The target is a shikimate 5-dehydrogenase-like protein from Pseudomonadota.

Target sequence: MINKDTQLCMSLSGRPGNFGTMFHNYLYEKLGLNFIYKAFTTQDIEYAVKGVRALGIRGCAVSMPFKESCMPFLDEIHPSAQAIESVNTIVNDNGFLRAYNTDYIAIVKLIEKYRLDKMHG

Starting antibody Fv, heavy chain (HC) and light chain (LC): VH: QVHLVQSGSELKKPGASVKVSCKASGYTLTDQAVKWVRQAPGQGLEWMGWIFVGIRYIAYAQGFTGRFVFSLDTSVDTAFLEISSLKTEDTGIYYCATEDEIKLFLDDDDDDYREVWGRGTLVTVSS VL: QSVLTQPPSASGTPGQSVNISCSGSSSIFRGNLVYWYQQLPGTAPKLLIYRDNNRPSGVPDRFSGSKSDTSASLAISGLRSEDEADYYCATANLEELRFLFGGGTKLTVL

Predicted complex (target, then binder):
């Protein structure tokens, strides 16, 4: 049940599809996680990334054409993304935006981290 | 304990249709991803597509978006492959395989990940 | 269309080690996961390696996988006559929902 404590993950791409939204919301339900996911496009990558920070959006997958253009607005770029100058994942840690380029669906890494924190904590 | 039961061999003429079934036994297809794989005689494996049963999404491989149709009957845990307008080059063995839909995307536990494969259905198309 | 290239054949003697290569472009391997399959004569494929270097339960540790930017390798140590089979690499792109088999390698154990 969506409530005030539900966390949002999203994606930014030039042509949003439906699979990511369907898969991630299915995944959250099966894992019992209080998250929702929505795919977006934007006409202004700077304001979109600032919105991720300002609205407390927990994670953001990034696809073409935004993989490079999002980089100036991030606080830390992991070597995985820096080495190839391309981002596919933004993680928002209380307003601090870290970026990665991972081999998995970008938001899956965030969910794995969340589950590990719950198991230990 | 768990296995996939595929329908028996088929002998068809060009222009006919065939429907291959793939039934899960000892488990359900709800939350499984299903692959269909073709192997022509003496040839390698060819991925035909994926069915994500839990998500209700189908991904066809390039070249398999026309005469090839995937479908499901989850009430009997059975996946189907239908091939219309059969050609002699459709001759081959057709495999189905399942894997846990969630574990496909998560790196939870290396020991738990597995695939279940059917034994294959030989489809022979000859004039 | 993208292609995964494997040598058509490989051979070894019992007790030796063999490597089976799988090569392609960086666009195939970057962002994709590598799988390896064994197909014994007359049988369905069997998963040996998933997600680059992981073994499912029941696969002996003499099978191991590795991956670089443009290639992957299946290593088989302590070769046995029962290892004589066809071996396929495959790549999975989980963002695009694509799967692609290599052409296969016939391993002969002499």
């Amino acid at each position: 049940m969506i409530n005030k404590d539900t966390q949002l993950c999203m994606s930014l791409s030039g042509r949003p599809g439906n699979f990511g939204t369907m898969f991630h919301n299915y995944l959250y339900e099966k894992l019992g996680l209080n998250f929702i996911y929505k795919a977006f496009t934007t006409q202004d990558i700077e304001y979109a990334v600032k919105g991720v920070r300002a609205l407390g959006i927990r994670g953001c997958a990034v696809s073409m054409p935004f993989k490079e253009s999002c980089m100036p607005f991030l606080d830390e770029i992991h070597p995985s993304a820096q080495a190839i100058e391309s981002v596919n994942t933004i993680v928002n840690d209380n307003g601090f935006l870290r970026a990665y380029n991972t081999d998995y669906i970008a938001i899956v890494k965030l969910i794995e981290k969340y589950r590990l924190d719950k198991m230990h904590g | 304990q768990v296995h996939l039961v595929q329908s028996g061999s088929e002998l068809k003429k060009p222009g006919a249709s065939v429907k291959v079934s793939c039934k899960a036994s000892g488990y359900t297809l709800t939350d499984q991803a299903v692959k269909w794989v073709r192997q022509a005689p003496g040839q390698g494996l060819e991925w035909m597509g994926w069915i994500f049963v839990g998500i209700r999404y189908i991904a066809y491989a390039q070249g398999f978006t026309g005469r090839f149709v995937f479908s499901l009957d989850t009430s009997v845990d059975t996946a189907f492959l239908e091939i219309s307008s059969l050609k002699t080059e459709d001759t081959g063995i057709y495999y189905c395989a399942t894997e846990d839909e969630i574990k496909l995307f998560l790196d939870d536990d290396d020991d738990d990940y597995r695939e279940v494969w059917g034994r294959g259905t030989l489809v022979t198309v000859s004039s | 269309q993208s292609v995964l290239t494997q040598p058509p054949s490989a051979s070894g003697t019992p007790g030796q080690s063999v490597n089976i290569s799988c090569s392609g472009s960086s666009s195939i391997f970057r962002g994709n996961l590598v799988y390896w399959y064994q197909q014994l004569p007359g049988t369905a494929p069997k998963l040996l390696i998933y997600r680059d270097n992981n073994r499912p339960s029941g696969v002996p540790d003499r099978f191991s996988g590795s991956k670089s930017d443009t290639s992957a390798s299946l290593a088989i140590s302590g070769l046995r006559s029962e290892d004589e089979a066809d071996y396929y690499c495959a790549t999975a792109n989980l963002e695009e929902l694509r799967f692609l088999f290599g052409g296969g390698t016939k391993l002969t154990v002499l």

All structures and binding effects here are computed, not measured, and may be mistaken.

Does HC p.Arg114Lys, numbered sequentially along its chain, loosen the binder's hold on the target? No, the predicted hold is about the same. Neither residue makes steady contact with the target from this CDR-H3 position, and the positive charge is preserved. The starting design remains the reference, the best design so far.

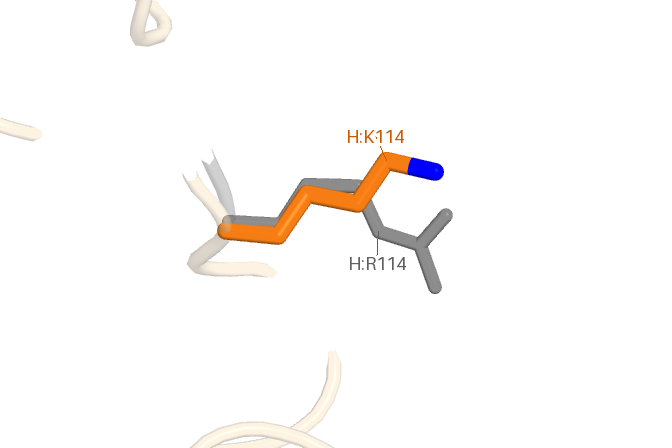
HC p.Arg114Lys has no target residue near enough to draw; close-ups show the old side chain in gray, the new in orange and target residues in blue. Here and below, any dashes link polar atoms that lie close in one sampled model; the text goes by what most predictions agree on, which may be fewer bonds.

Judge the HC p.Ile58Pro mutant: does binding drop? No, it is predicted to climb. This CDR-H2 position has no lasting target contact before or after. Elsewhere, HC Phe52 and HC Phe105 now rest against target Phe19, and LC Arg30 meets target Ile84, while LC Glu95 leaves target Ile105. Proline restricts the backbone, so it may help by settling the loop into a favorable shape. This mutant becomes the reference.

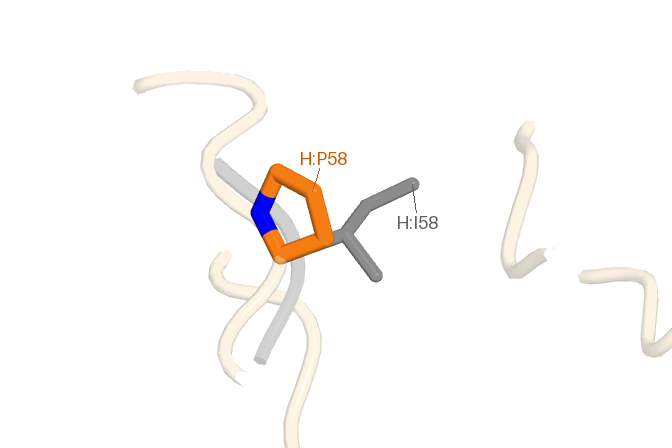
HC p.Ile58Pro, with no target residue close enough to show.

Would the binder bind better or worse after HC p.Tyr57Leu? Worse, according to the prediction. The CDR-H2 tyrosine lies against Phe19 and Met22 on a target helix, whereas leucine reaches only Phe19. Leucine is hydrophobic too, but it probably cannot cover as much of this patch as a broad ring does. Tyrosine stays.

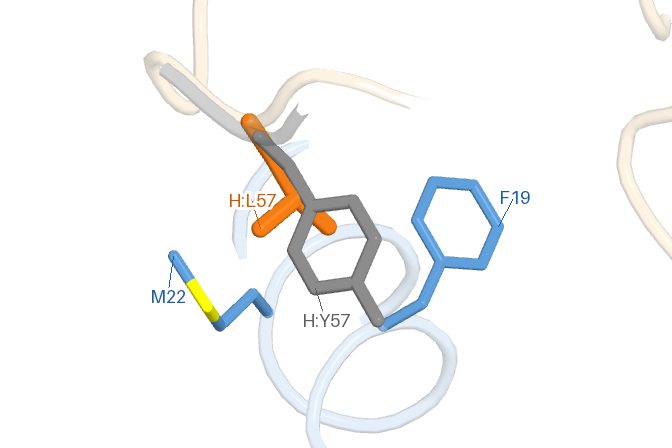
HC p.Tyr57Leu beside target Phe19 and Met22.

Is the hold on the target reduced by HC p.Lys103Asn? No, the modelled hold is essentially unaffected. Neither side chain engages the target steadily from this spot in CDR-H3, which may be why the positive charge is dispensable. The reference keeps its lysine.

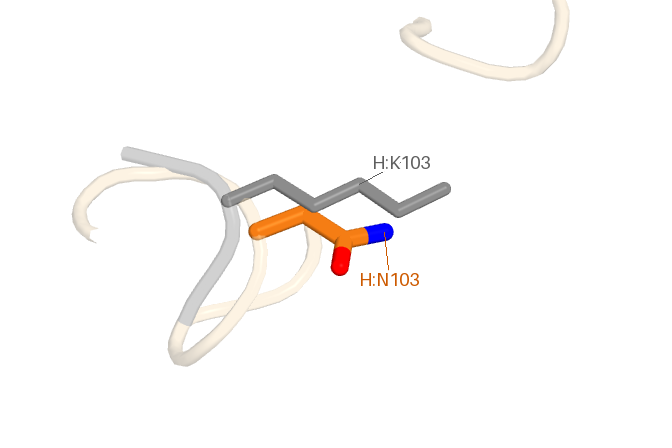
HC p.Lys103Asn, with no target residue in drawing range.

Consider HC p.Gly54Lys: does binding fall? No, it is expected to hold steady. The CDR-H2 glycine only grazes target Tyr26, while lysine lies against it, and HC Leu106 picks up target Val108. The added contact may be offset by the cost of confining a long, flexible, charged side chain. The substitution is not carried forward.

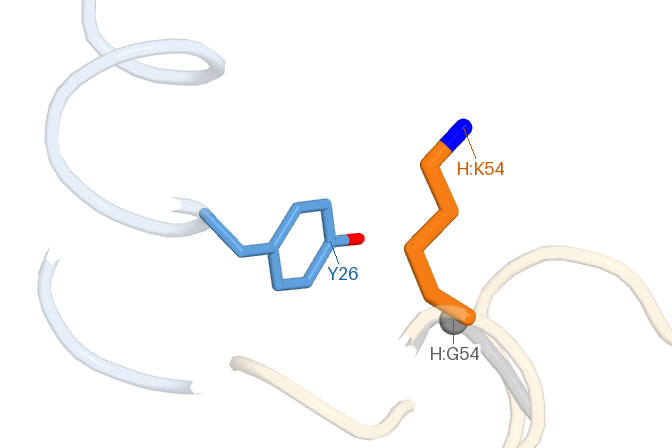
HC p.Gly54Lys next to target Tyr26.

Is binding better or worse with LC p.Arg30Trp? Neither, it should be similar in the model. Both side chains reach from CDR-L1 to target Ile84, and the mutant adds a salt bridge between HC Asp107 and target Lys109. Arginine's hydrocarbon stem may already offer Ile84 as much useful surface as a ring does. The reference is unchanged.

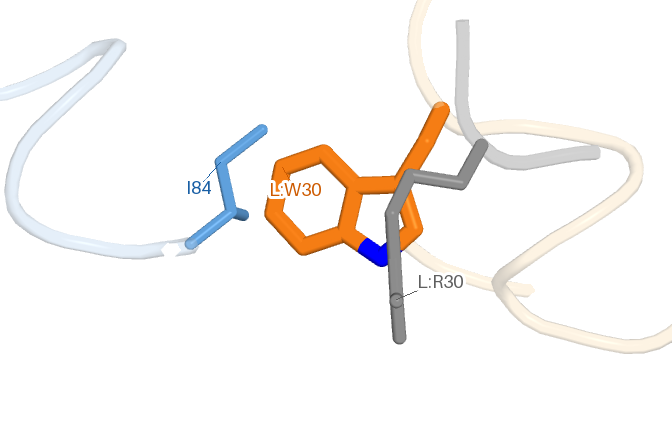
LC p.Arg30Trp alongside target Ile84.

Does HC p.Tyr57Ala weaken the binder's grip? Yes, the predicted grip is greatly reduced. Alanine still touches target Phe19 but loses Met22, and HC Phe105 also comes away from Phe19. New contacts from HC Leu106 to target Leu31 and Glu112 do not compensate. A methyl group probably leaves even more of the patch uncovered than leucine does, and tyrosine is retained.

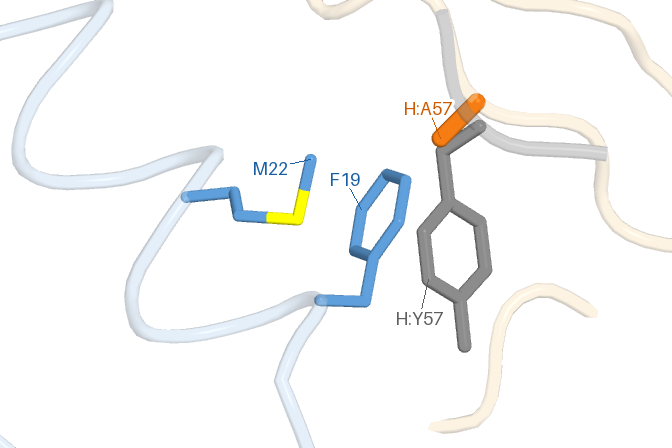
HC p.Tyr57Ala with target Phe19 and Met22.

Take the HC p.Tyr57Arg mutant: does binding drop? Yes, it drops sharply in the prediction. Arginine keeps target Met22 but gives up Phe19. Elsewhere, LC Arg30 loses target Ile84 and HC Leu106 gains target Val108. Read together with leucine and alanine, this suggests that neither length nor hydrophobicity alone replaces an aromatic ring here. The reference stands.

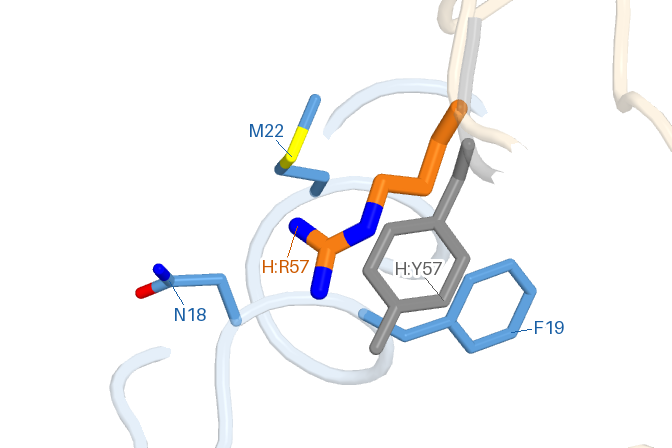
HC p.Tyr57Arg near target Asn18, Phe19 and Met22.

After HC p.Ile102Tyr, would the binder fare better or worse? Worse, the model indicates. This CDR-H3 isoleucine nestles against Tyr26, Leu27 and Lys30 of the target helix, and tyrosine retains only Leu27. A new backbone hydrogen bond from LC Gly31 to target Asp103 does not make up the difference. The site seems to fit a compact, branched side chain better than a long, flat one, so isoleucine stays.

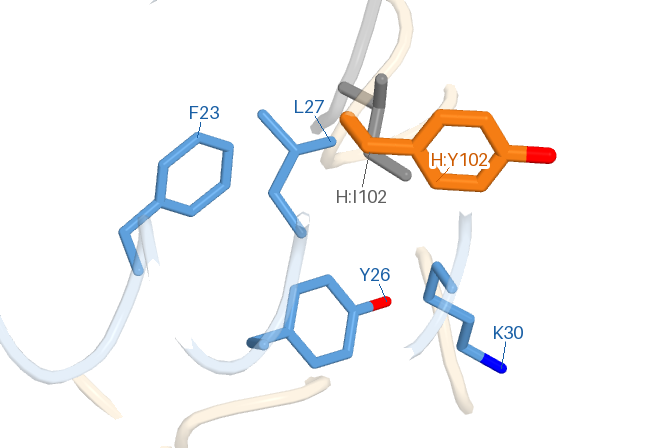
HC p.Ile102Tyr among target Phe23, Tyr26, Leu27 and Lys30.

Does the binder hold on less well with HC p.Phe105Ile? Yes, the computed hold is much weaker. From CDR-H3, phenylalanine spans target Phe19, Phe23 and Ile105. Isoleucine keeps Phe23 and finds Val108, but loses the other two. The ring's reach and its fit against two target aromatics probably matter more than simply being nonpolar. This mutant is set aside.

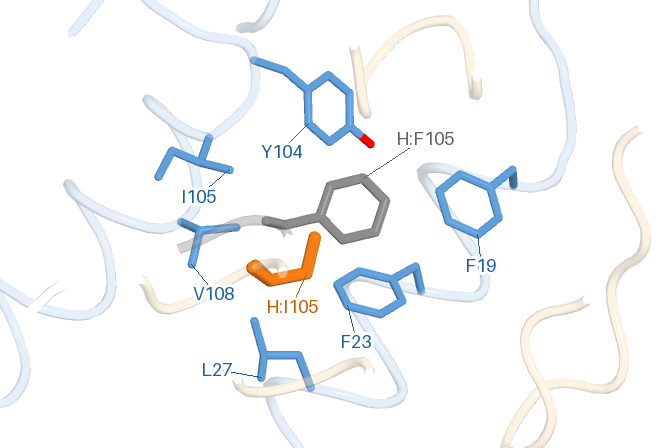
HC p.Phe105Ile amid target Phe19, Phe23, Leu27, Tyr104, Ile105 and Val108.

Weigh up HC p.Ile102Asp: does binding decline? Yes, a decline is predicted. Aspartate forms a salt bridge with target Lys30, and HC Glu101 gains contact with target Phe23, but isoleucine's packing against target Tyr26, Leu27 and Lys30 is gone. As with tyrosine, losing that snug nonpolar fit is the likely cost, and a charge pair does not appear to repay it. The reference keeps isoleucine.

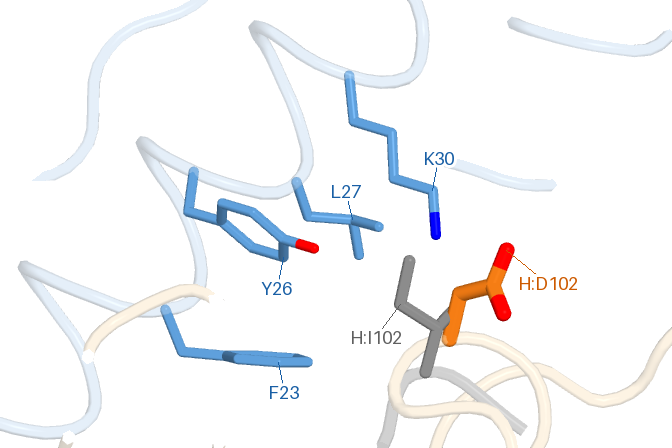
HC p.Ile102Asp facing target Phe23, Tyr26, Leu27 and Lys30.

Would the binder do better or worse after HC p.Gly54Ala? Better, by prediction. Where glycine scarcely reaches target Tyr26, alanine sets a methyl group against it. HC Leu106 also gains target Glu112, and HC Asp107 forms a salt bridge with target Lys109. Lysine at position 54 meets Tyr26 too without a clear benefit, so alanine's advantage may lie in filling a small gap without added charge or flexibility. This mutant, which also carries HC Pro58, becomes the reference.

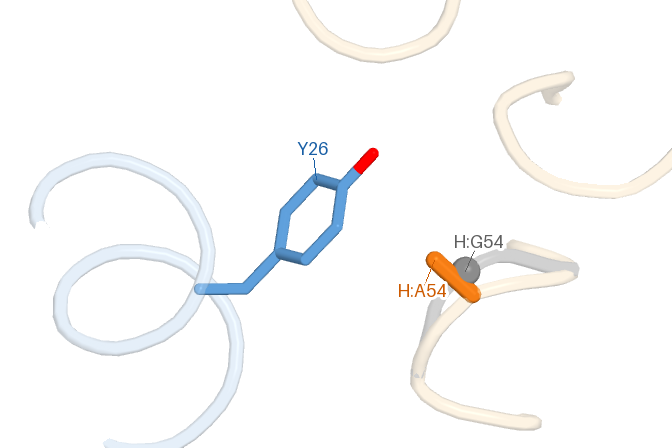
HC p.Gly54Ala beside target Tyr26.

Does HC p.Ile55Gly lessen the hold on the target? Yes, the expected hold is far weaker. This CDR-H2 isoleucine sits among target Phe19, Met22, Phe23 and Tyr26, while glycine merely brushes Met22. HC Tyr57 makes contact with Met22, but HC Asp107 loses its bonds to target Tyr104 and Lys109, and LC Lys67 loses its salt bridge to target Asp103. Removing the side chain probably hollows out the hydrophobic center and shifts the wider fit. Isoleucine is kept.

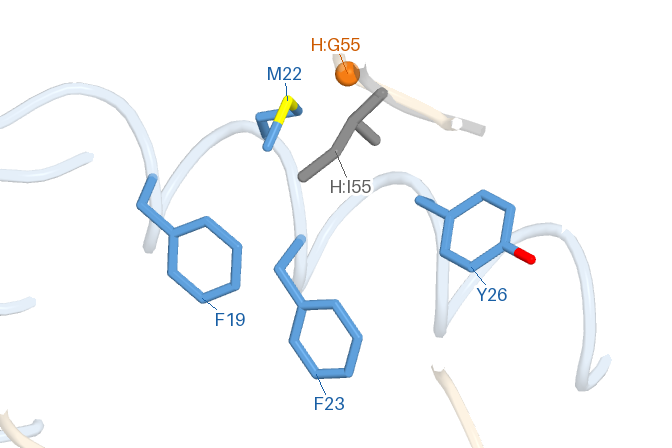
HC p.Ile55Gly opposite target Phe19, Met22, Phe23 and Tyr26.

Judge HC p.Asp31Met: does binding go down? Yes, the modelled drop is large. The CDR-H1 aspartate forms a hydrogen bond with target Tyr26 and a salt bridge with target Lys30, whereas methionine only leans on Tyr26. HC Ile102 also loses both of those residues, and HC Asp107 loses its hydrogen bond to target Tyr104, although HC Leu106 gains target Lys109. The carboxylate seems to anchor this end of the helix in a way a nonpolar chain cannot. Aspartate stays.

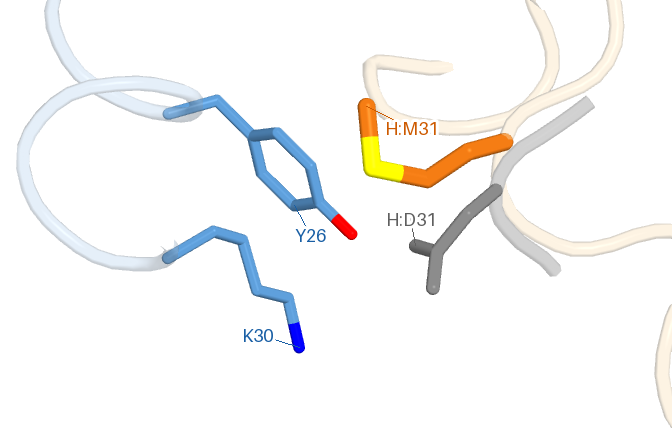
HC p.Asp31Met with target Tyr26 and Lys30.

Would binding be better or worse after HC p.Asp107Gln? Neither, it is predicted to be similar. The CDR-H3 aspartate rests on target Tyr104 and hydrogen-bonds to it, pairs with target Lys109, and makes a backbone hydrogen bond to target Glu112. Glutamine just skims Lys109. LC Leu33 also leaves Tyr104, and target Asp103 loses both its salt bridge with LC Lys67 and a like-charge encounter with LC Asp52. Relief of that repulsion might offset some losses, but the contacts do not really explain the result. The reference is unchanged.

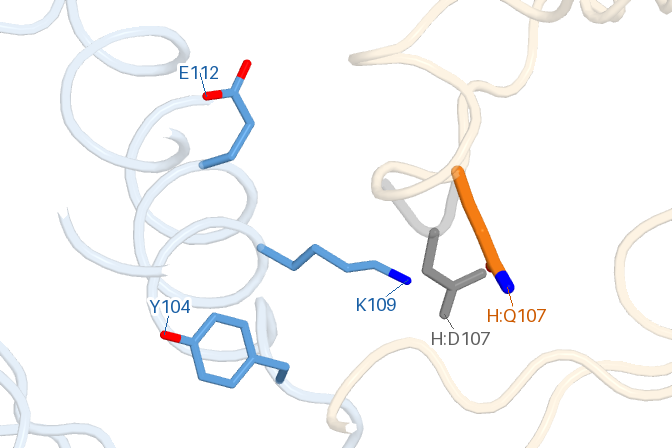
HC p.Asp107Gln near target Tyr104, Lys109 and Glu112.

The best design overall is HC p.Gly54Ala/p.Ile58Pro. It is predicted to bind far better than the starting design, with moderate confidence in its modelled interface.

Its sequence: VH: QVHLVQSGSELKKPGASVKVSCKASGYTLTDQAVKWVRQAPGQGLEWMGWIFVAIRYPAYAQGFTGRFVFSLDTSVDTAFLEISSLKTEDTGIYYCATEDEIKLFLDDDDDDYREVWGRGTLVTVSS VL: QSVLTQPPSASGTPGQSVNISCSGSSSIFRGNLVYWYQQLPGTAPKLLIYRDNNRPSGVPDRFSGSKSDTSASLAISGLRSEDEADYYCATANLEELRFLFGGGTKLTVL

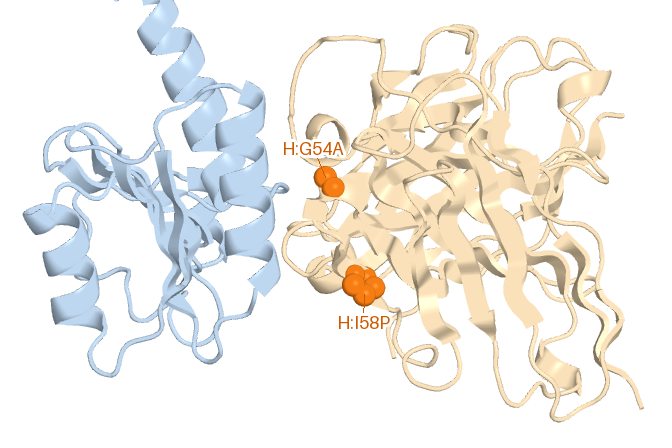
The whole final complex, with the target in pale blue, the binder in pale orange and the side chains that differ from the start as orange spheres.

So what does this target want? The predictions favor close, nonpolar coverage of the helical face bearing its Phe19, Met22, Phe23, Tyr26 and Leu27. That means aromatic rings at HC Tyr57 and HC Phe105, compact branched side chains at HC Ile55 and HC Ile102, and a carboxylate at HC Asp31 to engage target Tyr26 and Lys30. They also favor a small methyl group at HC Ala54 against target Tyr26, and proline at HC position 58, which probably works through loop shape.

HC positions 103, 107 and 114 and LC position 30 each tolerate the one substitution tried, even though HC Asp107 looks well connected. The predictions argue against replacing the two rings with nonaromatic side chains, emptying HC position 55, putting a bulky ring or a negative charge at HC position 102, or trading the polar bonds of HC Asp31 for nonpolar contact.